User: The target is 2-amino-4-hydroxy-6-hydroxymethyldihydropteridine diphosphokinase from Prevotella.

Target sequence: MHDILIAIGTNVIADRIRFVEVYLEQCFENVRFTQIIPTEPIGERFKGKQFFNAVMAGNTNMAMSEVEEQLKRIEQLAGNTLDKRNMGVVEADIDLLMYDDVKLHEKDWQRSYIKELVEELRVKKLKKELKELKKELKELRS

Starting nanobody, numbered sequentially rather than by an antibody scheme: QVQLVESGGGLVQAGGSLRLSCAASGSISDFKSNGWYRQAPGKQRELVAAINREGIIPYADSVKGRFTLSRDNAKNTVYLQMNSLKPEDTAVYYCNVRLDKLYWGQGTQVTVSS

Here is the predicted structure of the unmutated complex.
């Protein structure tokens, strides 16, 4: 079982990310999603278009290349086309950020929203682990 | 563990309708998601529609406006209503459910004649 982080972005409506999340839940195991946050567009083509982003953590038995193929298929299911992107419309951008200890799309890791969303997942994981440890200690004291 | 029984497939003329059913052995309110896929001869299996616990239902572009996914928790059944069927919709249709892993049905044949 491999650990993965996946970035999701859109410039149409925030709820497009929620649709993508359903597709991701079908493909991957133990999925956890961040909040959806508004972000600023990058590039002249997208000027004036509000972006929204989220990050997913999850698990898979797929190899890295198989994960990338599935993400491409999900982008297509979400309605991405070259024509739409050339007109500045991004229905869904879905990128593999990390596969086990391997970081991908290194430029994305420098973006403040990526750092913010990845930190959200880290904090949620630590809070869950603390809750589980407290439960185990309570059961041992009984 | 989880068993899925698909029904409702068959032969129909273009423009017609079919309703597929996927009955589950466990409570469907416990599943993280349910999905419908299809596979035409010589093609890869593709997602048609899925639903999560919150009731969010994305559809493939090729079926939007024609297909409707619904869920009946009391009957532990997920449905796919397929209207305005086209020959391109001809495929074996599979349902699945996500719990800890994906569980799949055996599939039901849908054939749309011109």
């Amino acid at each position: 079982m491999h650990d993965i982080l996946i970035a999701i972005g859109t410039n149409v409506i925030a709820d497009r990310i929620r649709f993508v999340e359903v597709y991701l839940e079908q493909c991957f195991e133990n999925v956890r999603f961040t909040q959806i946050i508004p972000t600023e567009p990058i590039g002249e083509r997208f000027k004036g278009k509000q972006f929204f982003n989220a990050v997913m953590a999850g698990n898979t038995n797929m190899a890295m290349s198989e994960v990338e193929e599935q993400l491409k298929r999900i982008e297509q299911l979400a309605g991405n086309t070259l024509d739409k992107r050339n007109m500045g419309v991004v229905e869904a951008d879905i990128d593999l950020l990390m596969y086990d200890d391997v970081k991908l799309h290194e430029k994305d890791w420098q973006r403040s929203y990526i750092k913010e969303l990845v930190e959200e997942l880290r904090v949620k994981k630590l809070k869950k682990e603390l809750k589980e440890l407290k439960k185990e200690l309570k059961e041992l004291r009984s | 563990q989880v068993q899925l029984v698909e029904s409702g497939g068959g032969l129909v003329q273009a423009g017609g309708s079919l309703r597929l059913s996927c009955a589950a052995s466990g409570s469907i309110s416990d599943f993280k998601s349910n999905g419908w896929y299809r596979q035409a001869p010589g093609k890869q299996r593709e997602l048609v529609a899925a639903i999560n616990r919150e009731g969010i239902i994305p559809y493939a572009d090729s079926v939007k406006g024609r297909f409707t996914l619904s869920r009946d928790n009391a009957k532990n059944t997920v449905y796919l209503q397929m209207n305005s069927l086209k020959p391109e919709d001809t495929a074996v249709y599979y349902c699945n459910v996500r719990l800890d892993k994906l569980y799949w049905g055996q599939g039901t044949q849908v054939t749309v004649s011109s």

Expert: All structures and binding changes here are computed predictions, not measurements.

User: The first round makes the binder mutations p.Ser33Leu, p.Glu54Leu and p.Arg98Trp. Ser33 hydrogen-bonds to target Gln26, Glu54 forms a salt bridge with target Arg18, and Arg98 bonds to the backbone of target Glu25, Gln26 and Phe28. Is this predicted to improve on the start?

Expert: No, it is a large predicted step backward, with no reliable pose. Replacing polar partners with hydrophobic side chains probably costs their bonds, though no single mutation can be blamed.

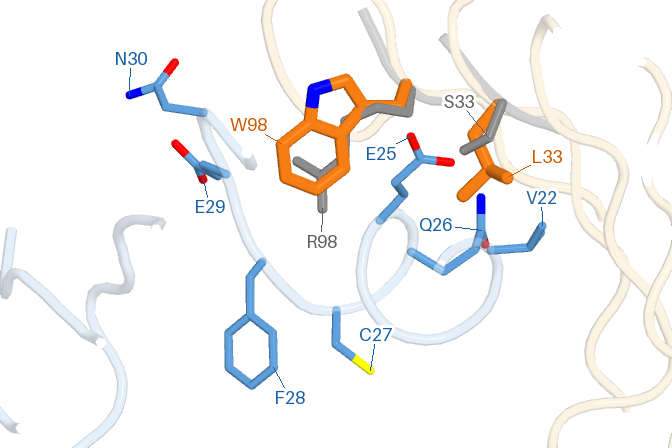
Binder p.Arg98Trp and p.Ser33Leu, overlaid on the earlier pose near target Glu25, Gln26 and Phe28, with old side chains gray, new ones orange and target residues blue. In every panel, a dashed line is a polar contact in that particular model; the description keeps to bonds found in a majority of the models.

User: Take p.Ile56Phe with p.Arg98Pro. In CDR2, Ile56 rests on target Arg18, Phe19 and Val22, while Arg98 in CDR3 holds the target backbone. Does this weaken or strengthen association?

Expert: It greatly weakens predicted association, and the binder cannot be placed with confidence. Proline cannot donate arginine's hydrogen bonds, and phenylalanine may crowd the target helix.

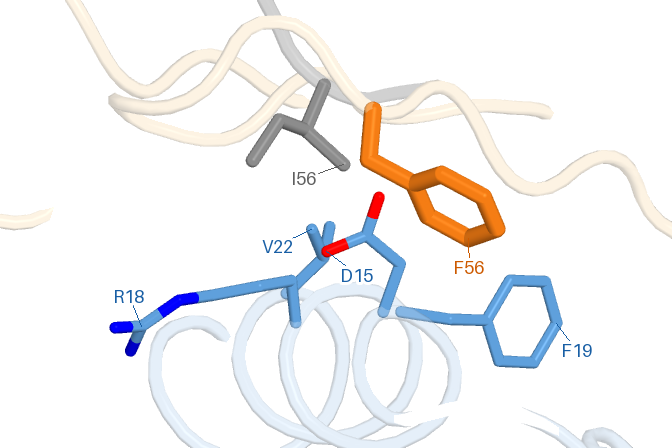
Binder p.Ile56Phe beside target Arg18, Phe19 and Val22.

User: In CDR1, Ser33 bonds to target Gln26, which Asn34 only grazes. How do p.Ser33Thr and p.Asn34Arg affect the favourability of binding?

Expert: Predicted favourability goes up, making this the running best. Thr33 keeps the bond and packs against target Glu25 and Gln26, and binder Lys32 now meets Glu25. Arg34 still hardly touches Gln26. Threonine plausibly helps by adding a methyl while keeping the hydroxyl, but the mutations are not separated.

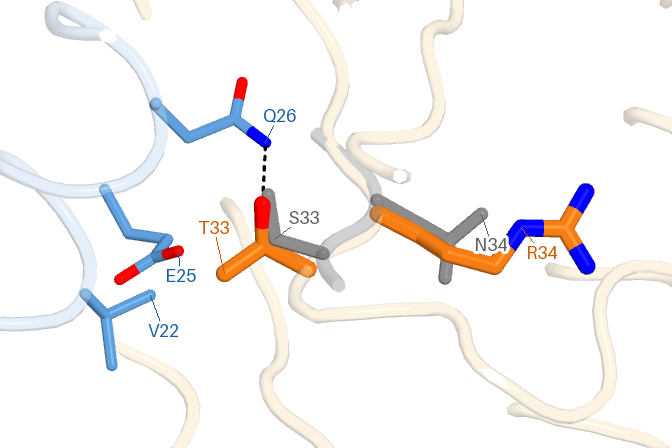
Binder p.Ser33Thr and p.Asn34Arg near target Glu25 and Gln26.

User: Ile56 lies against target Arg18, Phe19 and Val22, and Pro58 against target Val22 and Tyr23. How does p.Ile56Thr with p.Pro58Ile compare with the running best in affinity?

Expert: Its predicted affinity falls short. Ile58 adds target Phe19, but Thr56 no longer reaches Arg18. The binder also loses Glu54's salt bridge, Gln44's bond to target Arg73 and Arg98's bond to the Gln26 backbone. Those losses may outweigh the added packing.

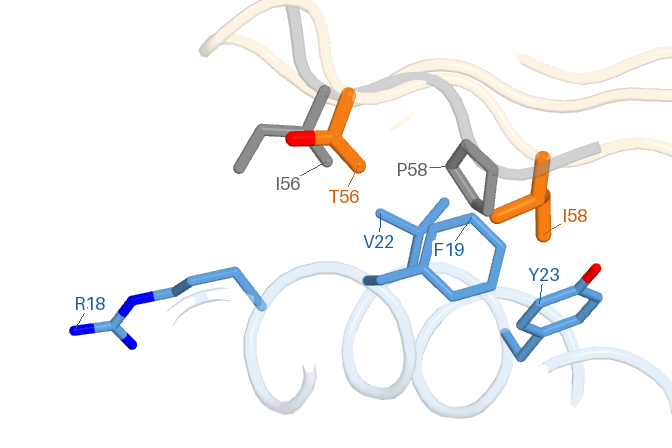
Binder p.Pro58Ile and p.Ile56Thr beside target Arg18, Phe19, Val22 and Tyr23.

User: Thr33 bonds to target Gln26 and packs there and on Glu25, while Pro58 covers target Val22 and Tyr23. Is p.Thr33Val with p.Pro58Ile worth synthesizing for tighter binding?

Expert: No, it is predicted to bind worse, and in a different pose. Val33 meets target Leu126 and Glu129, and Ile58 meets target Leu126, Lys127 and Leu130. Valine has threonine's shape without its hydroxyl, suggesting that the Gln26 bond helps hold the original site.

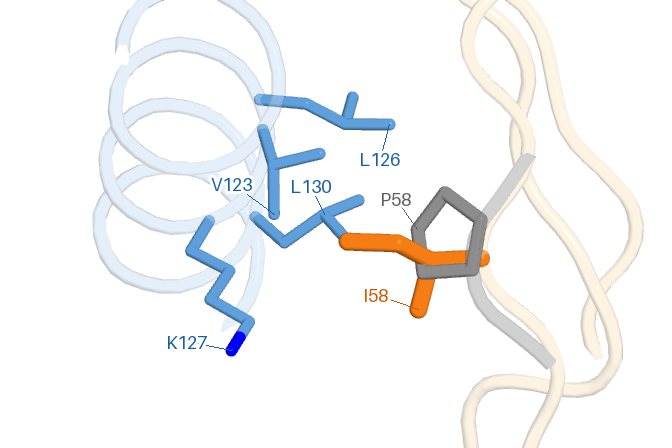
Binder p.Pro58Ile near target Leu126, Lys127 and Leu130, with the old binder overlaid on the new pose.

User: Arg34 brushes target Gln26, Glu54 pairs with target Arg18, and Pro58 sits on target Val22 and Tyr23. Do p.Arg34Thr, p.Glu54Arg and p.Pro58Ile improve recognition?

Expert: No, predicted recognition worsens. Thr34 and Ile58 keep their predecessors' contacts, while Arg54 packs against Arg18, bringing like charges together. Binder Asn52 gains a bond to target Glu25, and Arg98 reaches target Glu29. However, Lys32 leaves Glu25, and the bonds from Gln44 to target Arg73 and from Tyr59 to target Tyr23 disappear. The contacts single out no cause.

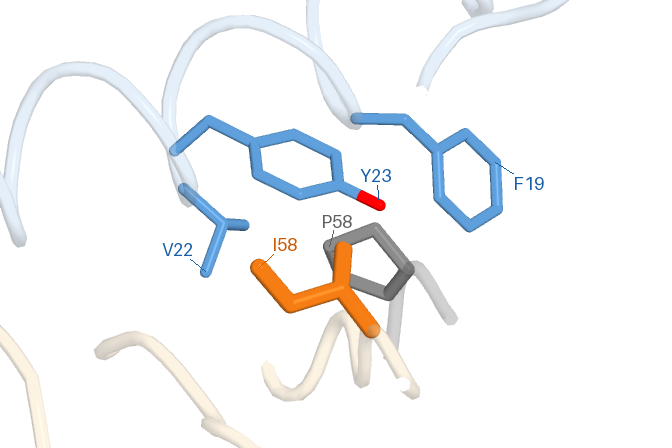
Binder p.Pro58Ile beside target Phe19, Val22 and Tyr23.

User: Consider p.Thr33Ser with p.Ile56Met. Thr33 engages target Glu25 and Gln26, and Ile56 contacts target Arg18, Phe19 and Val22. Is this a predicted improvement on the running best?

Expert: No, it is a large predicted setback, without a dependable pose. Serine supports binding in the starting model, so the longer, flexible methionine is suspect, though the lost methyl may contribute.

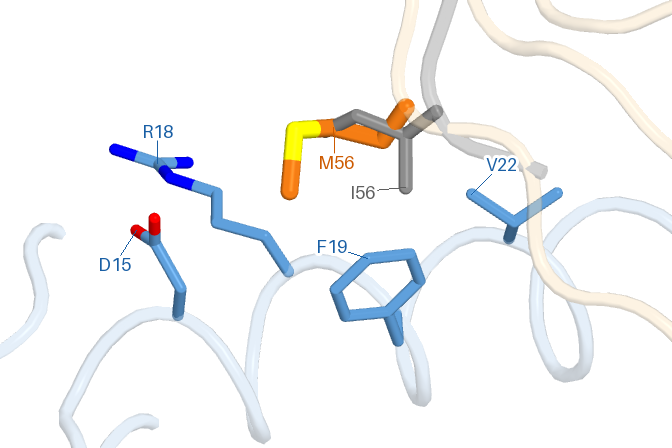
Binder p.Ile56Met near target Arg18, Phe19 and Val22.

User: Asn52 touches target Val22, and Glu54 pairs with target Arg18. Do p.Asn52Gln and p.Glu54Leu weaken or strengthen association?

Expert: They weaken it in the model, and the pose shifts. Gln52 keeps Val22 and bonds to target Glu21, but Leu54 finds no steady partner. The binder's framework gains packing through Tyr37, Gln44 and Leu47, while Lys32 and Thr33 leave target Glu25 and Thr33 loses its Gln26 bond. The new contacts apparently cannot replace that grip and the salt bridge.

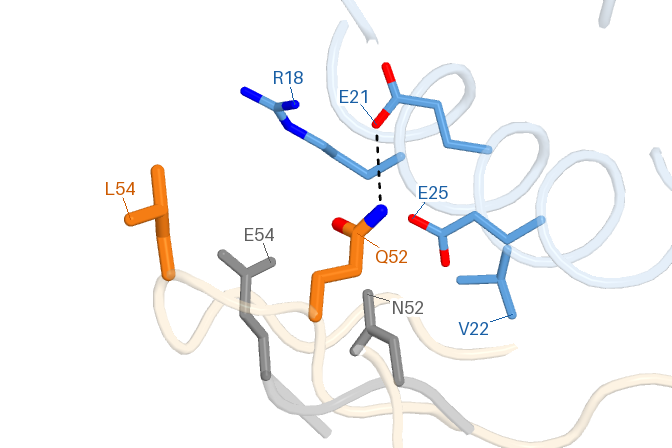
Binder p.Asn52Gln and p.Glu54Leu near target Arg18, Glu21 and Val22.

User: Arg34 and Gly35 both lie at the edge of contact with target Gln26. How do p.Arg34Trp and p.Gly35His affect the favourability of binding?

Expert: Predicted favourability drops sharply, and no convincing pose emerges. The added rings may crowd the area around Gln26 or disturb the nanobody's own fold.

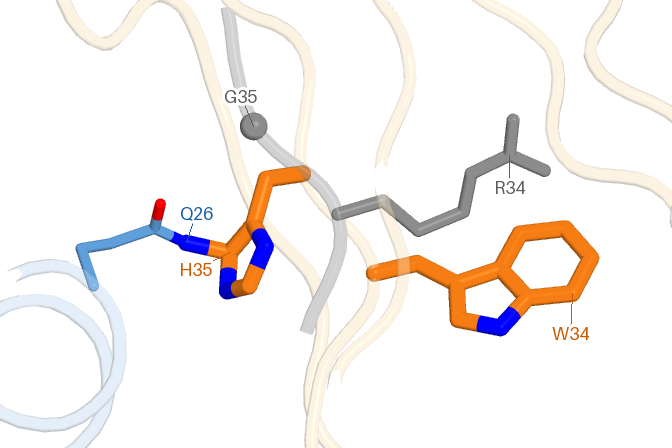
Binder p.Gly35His and p.Arg34Trp near target Gln26.

User: Thr33 packs against target Glu25 and bonds to Gln26, which Gly35 skims. How does p.Thr33Ala with p.Gly35Ala compare with the running best in affinity?

Expert: It falls short in predicted affinity, with a shifted pose. Ala33 only grazes Glu25, and Ala35 only grazes Gln26. Binder Tyr37 gains packing on target Tyr23 and Gln26, but Ala50 leaves Gln26, Asn52 leaves target Val22, and Gln44 trades its bond to target Arg73 for packing. The missing hydroxyl is again a plausible cause.

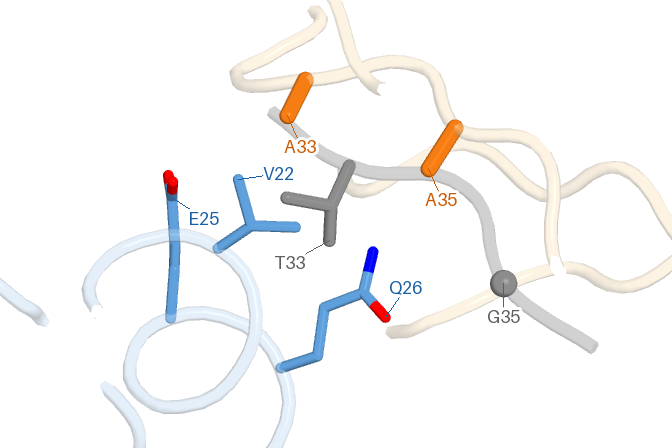
Binder p.Thr33Ala and p.Gly35Ala near target Glu25 and Gln26.

User: Asn96 in CDR3 hydrogen-bonds to target Gln26, which Arg34 and Gly35 scarcely reach. Is a variant with p.Arg34Ile, p.Gly35Leu and p.Asn96Asp worth synthesizing?

Expert: No, it is predicted to bind far worse, with no trustworthy pose. Leucine may not fit in glycine's place, and aspartate replaces a neutral hydrogen-bond donor with a charge that could be costly to bury.

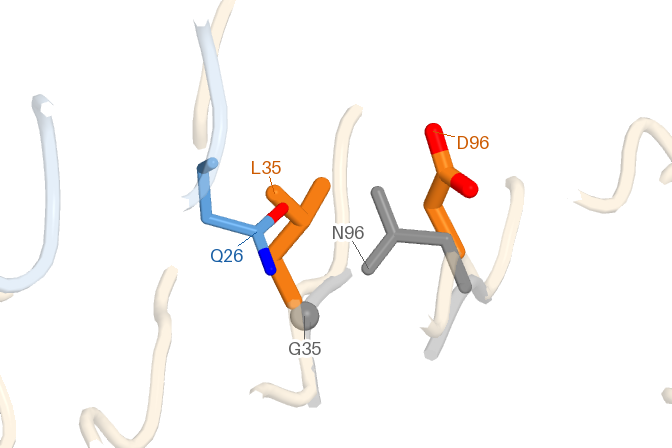
Binder p.Gly35Leu and p.Asn96Asp, overlaid on the earlier pose near target Gln26.

User: Glu54 pairs with target Arg18, and Tyr59 makes a backbone hydrogen bond with target Tyr23. Do p.Glu54Ser and p.Tyr59Ile improve recognition?

Expert: No, predicted recognition worsens greatly, and the placement is uncertain. Serine cannot form the salt bridge. Isoleucine could keep a backbone bond, so any harm from it may be indirect.

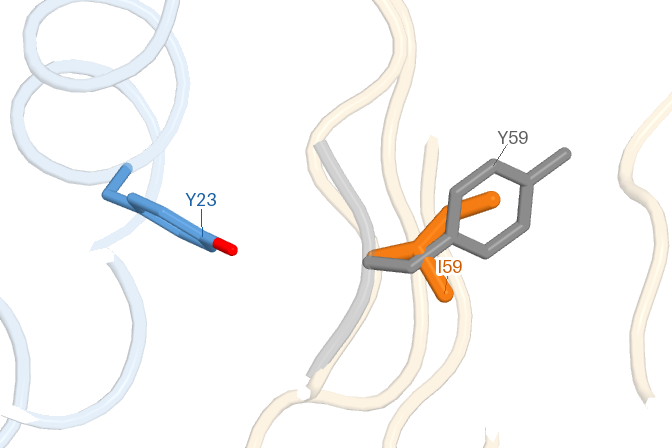
Binder p.Tyr59Ile, overlaid on the earlier pose near target Tyr23.

User: Now combine p.Glu54Arg, p.Ile56Thr and p.Pro58Ile. The old residues span the target helix, with Glu54 at Arg18, Ile56 at Arg18, Phe19 and Val22, and Pro58 at Val22 and Tyr23. Is this predicted to improve on the running best?

Expert: Yes, it is a predicted improvement and becomes the running best. Arg54 packs against Arg18 despite their like charges, Thr56 covers Phe19 and Val22, and Ile58 covers those and Tyr23. Binder Asn52 gains a bond to target Glu25, while Lys32's packing there and the Gln44 and Tyr59 bonds are lost.

Thr56 and Ile58 fare worse with Glu54, so Arg54 makes the difference in this setting. Yet Arg54 and Ile58 lose alongside Thr34 and Ile56, suggesting that the benefit depends on nearby residues.

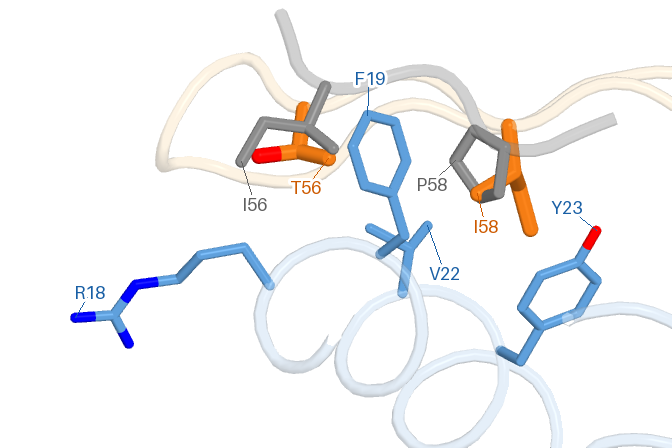
Binder p.Pro58Ile and p.Ile56Thr against target Arg18, Phe19, Val22 and Tyr23.

User: In CDR3, Asp100 grazes target Glu29 and Asn30, and Lys101 has no steady partner. Do p.Asp100Tyr and p.Lys101Glu weaken or strengthen association?

Expert: They strengthen predicted association, and both join the running best. Tyr100 packs against Asn30, while Glu101 makes no lasting contact. The ring's surface and the removal of a negative charge near Glu29 may help, though a contribution from Glu101 cannot be excluded.

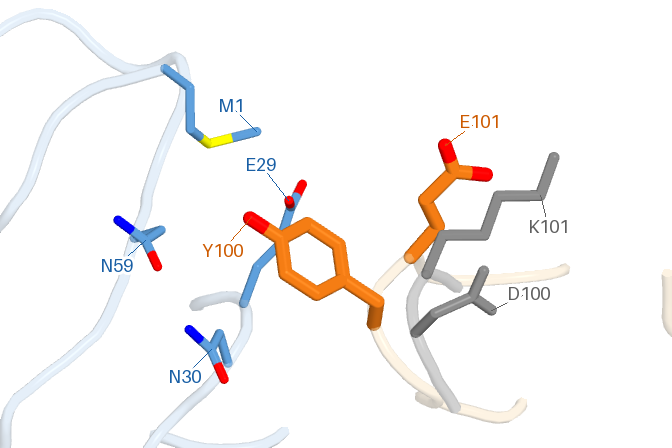
Binder p.Asp100Tyr and p.Lys101Glu near target Glu29 and Asn30.

User: In this running best, Arg54 lies against target Arg18 and also forms a salt bridge with target Glu21. Leu102 brushes target Gln26. How do p.Arg54Asn and p.Leu102Asn affect the favourability of binding?

Expert: Predicted favourability falls steeply, leaving no reliable pose. The short, neutral Asn54 cannot keep the salt bridge, and Leu102 may support CDR3 in ways its target contacts do not reveal.

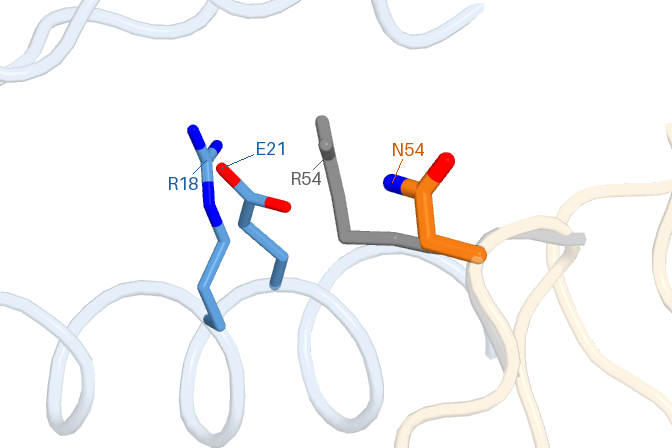
Binder p.Arg54Asn, overlaid on the earlier pose near target Arg18 and Glu21.

User: Thr56 rests on target Phe19 and Val22, and Leu102 hardly meets target Gln26. How does p.Thr56Ile with p.Leu102Ile compare with the running best in affinity?

Expert: Its predicted affinity falls far short. Ile56 regains target Arg18 and binder Tyr59 bonds to target Tyr23 again, but Ile102 has no steady contact. Binder Leu47 moves from Tyr23 to Gln26, Thr33 loses its packing on Gln26, and Asn52 loses its bond to target Glu25. These changes do not clearly explain so large a drop.

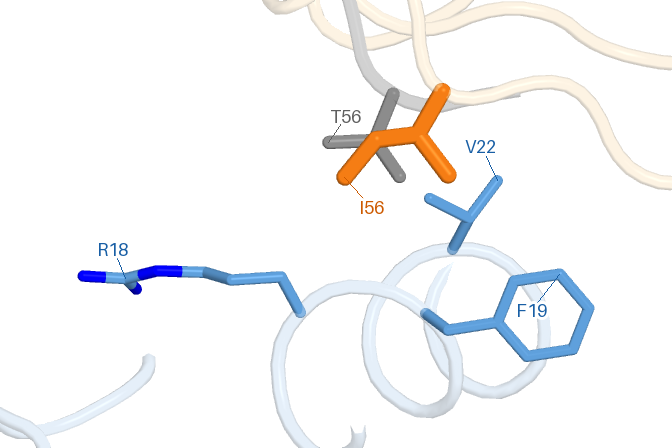
Binder p.Thr56Ile beside target Arg18, Phe19 and Val22.

User: Arg34 skims target Gln26, and Arg54 engages target Arg18 and Glu21. Is p.Arg34Asn with p.Arg54Trp worth synthesizing?

Expert: No, predicted binding is far worse, with no credible pose. Asparagine at 34 is tolerated in the starting design, so suspicion leans toward the bulky tryptophan, which cannot form a salt bridge with Glu21.

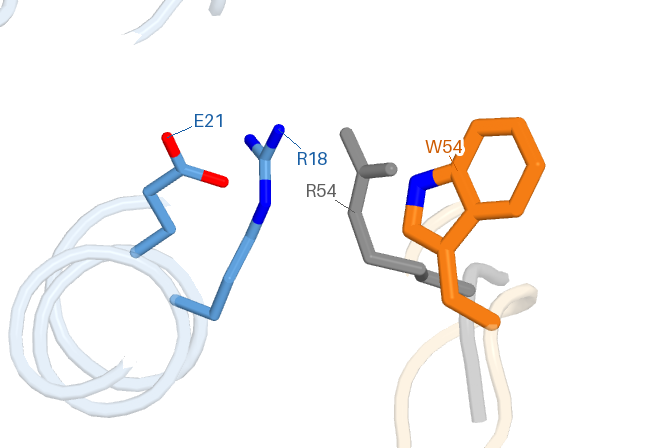
Binder p.Arg54Trp near target Arg18 and Glu21.

User: Which design is best overall?

Expert: The one carrying p.Ser33Thr, p.Asn34Arg, p.Glu54Arg, p.Ile56Thr, p.Pro58Ile, p.Asp100Tyr and p.Lys101Glu. It is predicted to bind far better than the start, with a confidently modelled interface.

Final sequence: QVQLVESGGGLVQAGGSLRLSCAASGSISDFKTRGWYRQAPGKQRELVAAINRRGTIIYADSVKGRFTLSRDNAKNTVYLQMNSLKPEDTAVYYCNVRLYELYWGQGTQVTVSS

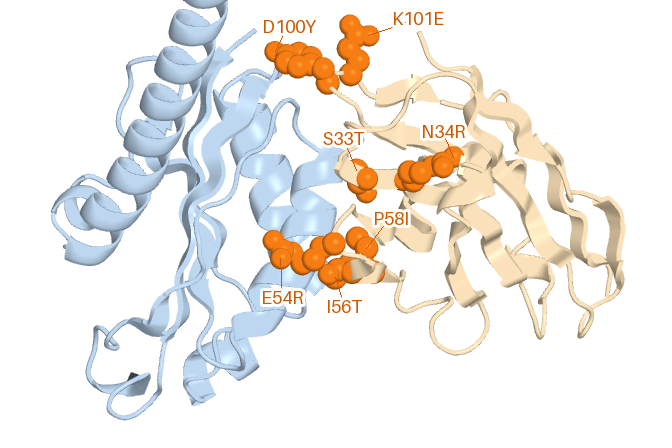
The whole final complex, with the target pale blue, the binder pale orange and side chains that differ from the start as orange spheres.

User: What does this target want from a binder?

Expert: The predictions favor polar partners around target Gln26: a small hydroxyl side chain at binder position 33, along with Tyr37 and Asn96. Binder Arg98 supplies donors to the backbone of target Glu25, Gln26 and Phe28, and Asn52 bonds to Glu25.

On the target's hydrophobic patch of Phe19, Val22 and Tyr23, they favor modestly sized binder residues, namely Leu47, Thr56 and Ile58. The last two do best with Arg54, whose long, charged side chain reaches target Glu21. A ring at binder position 100 appears to suit target Asn30.

They disfavor variants that remove the hydroxyl at binder position 33, enlarge Gly35, put uncharged residues at 54 or longer ones at 56, or replace Arg34, Arg98 or Leu102. Because these mutations come in groups, each individual preference remains an inference.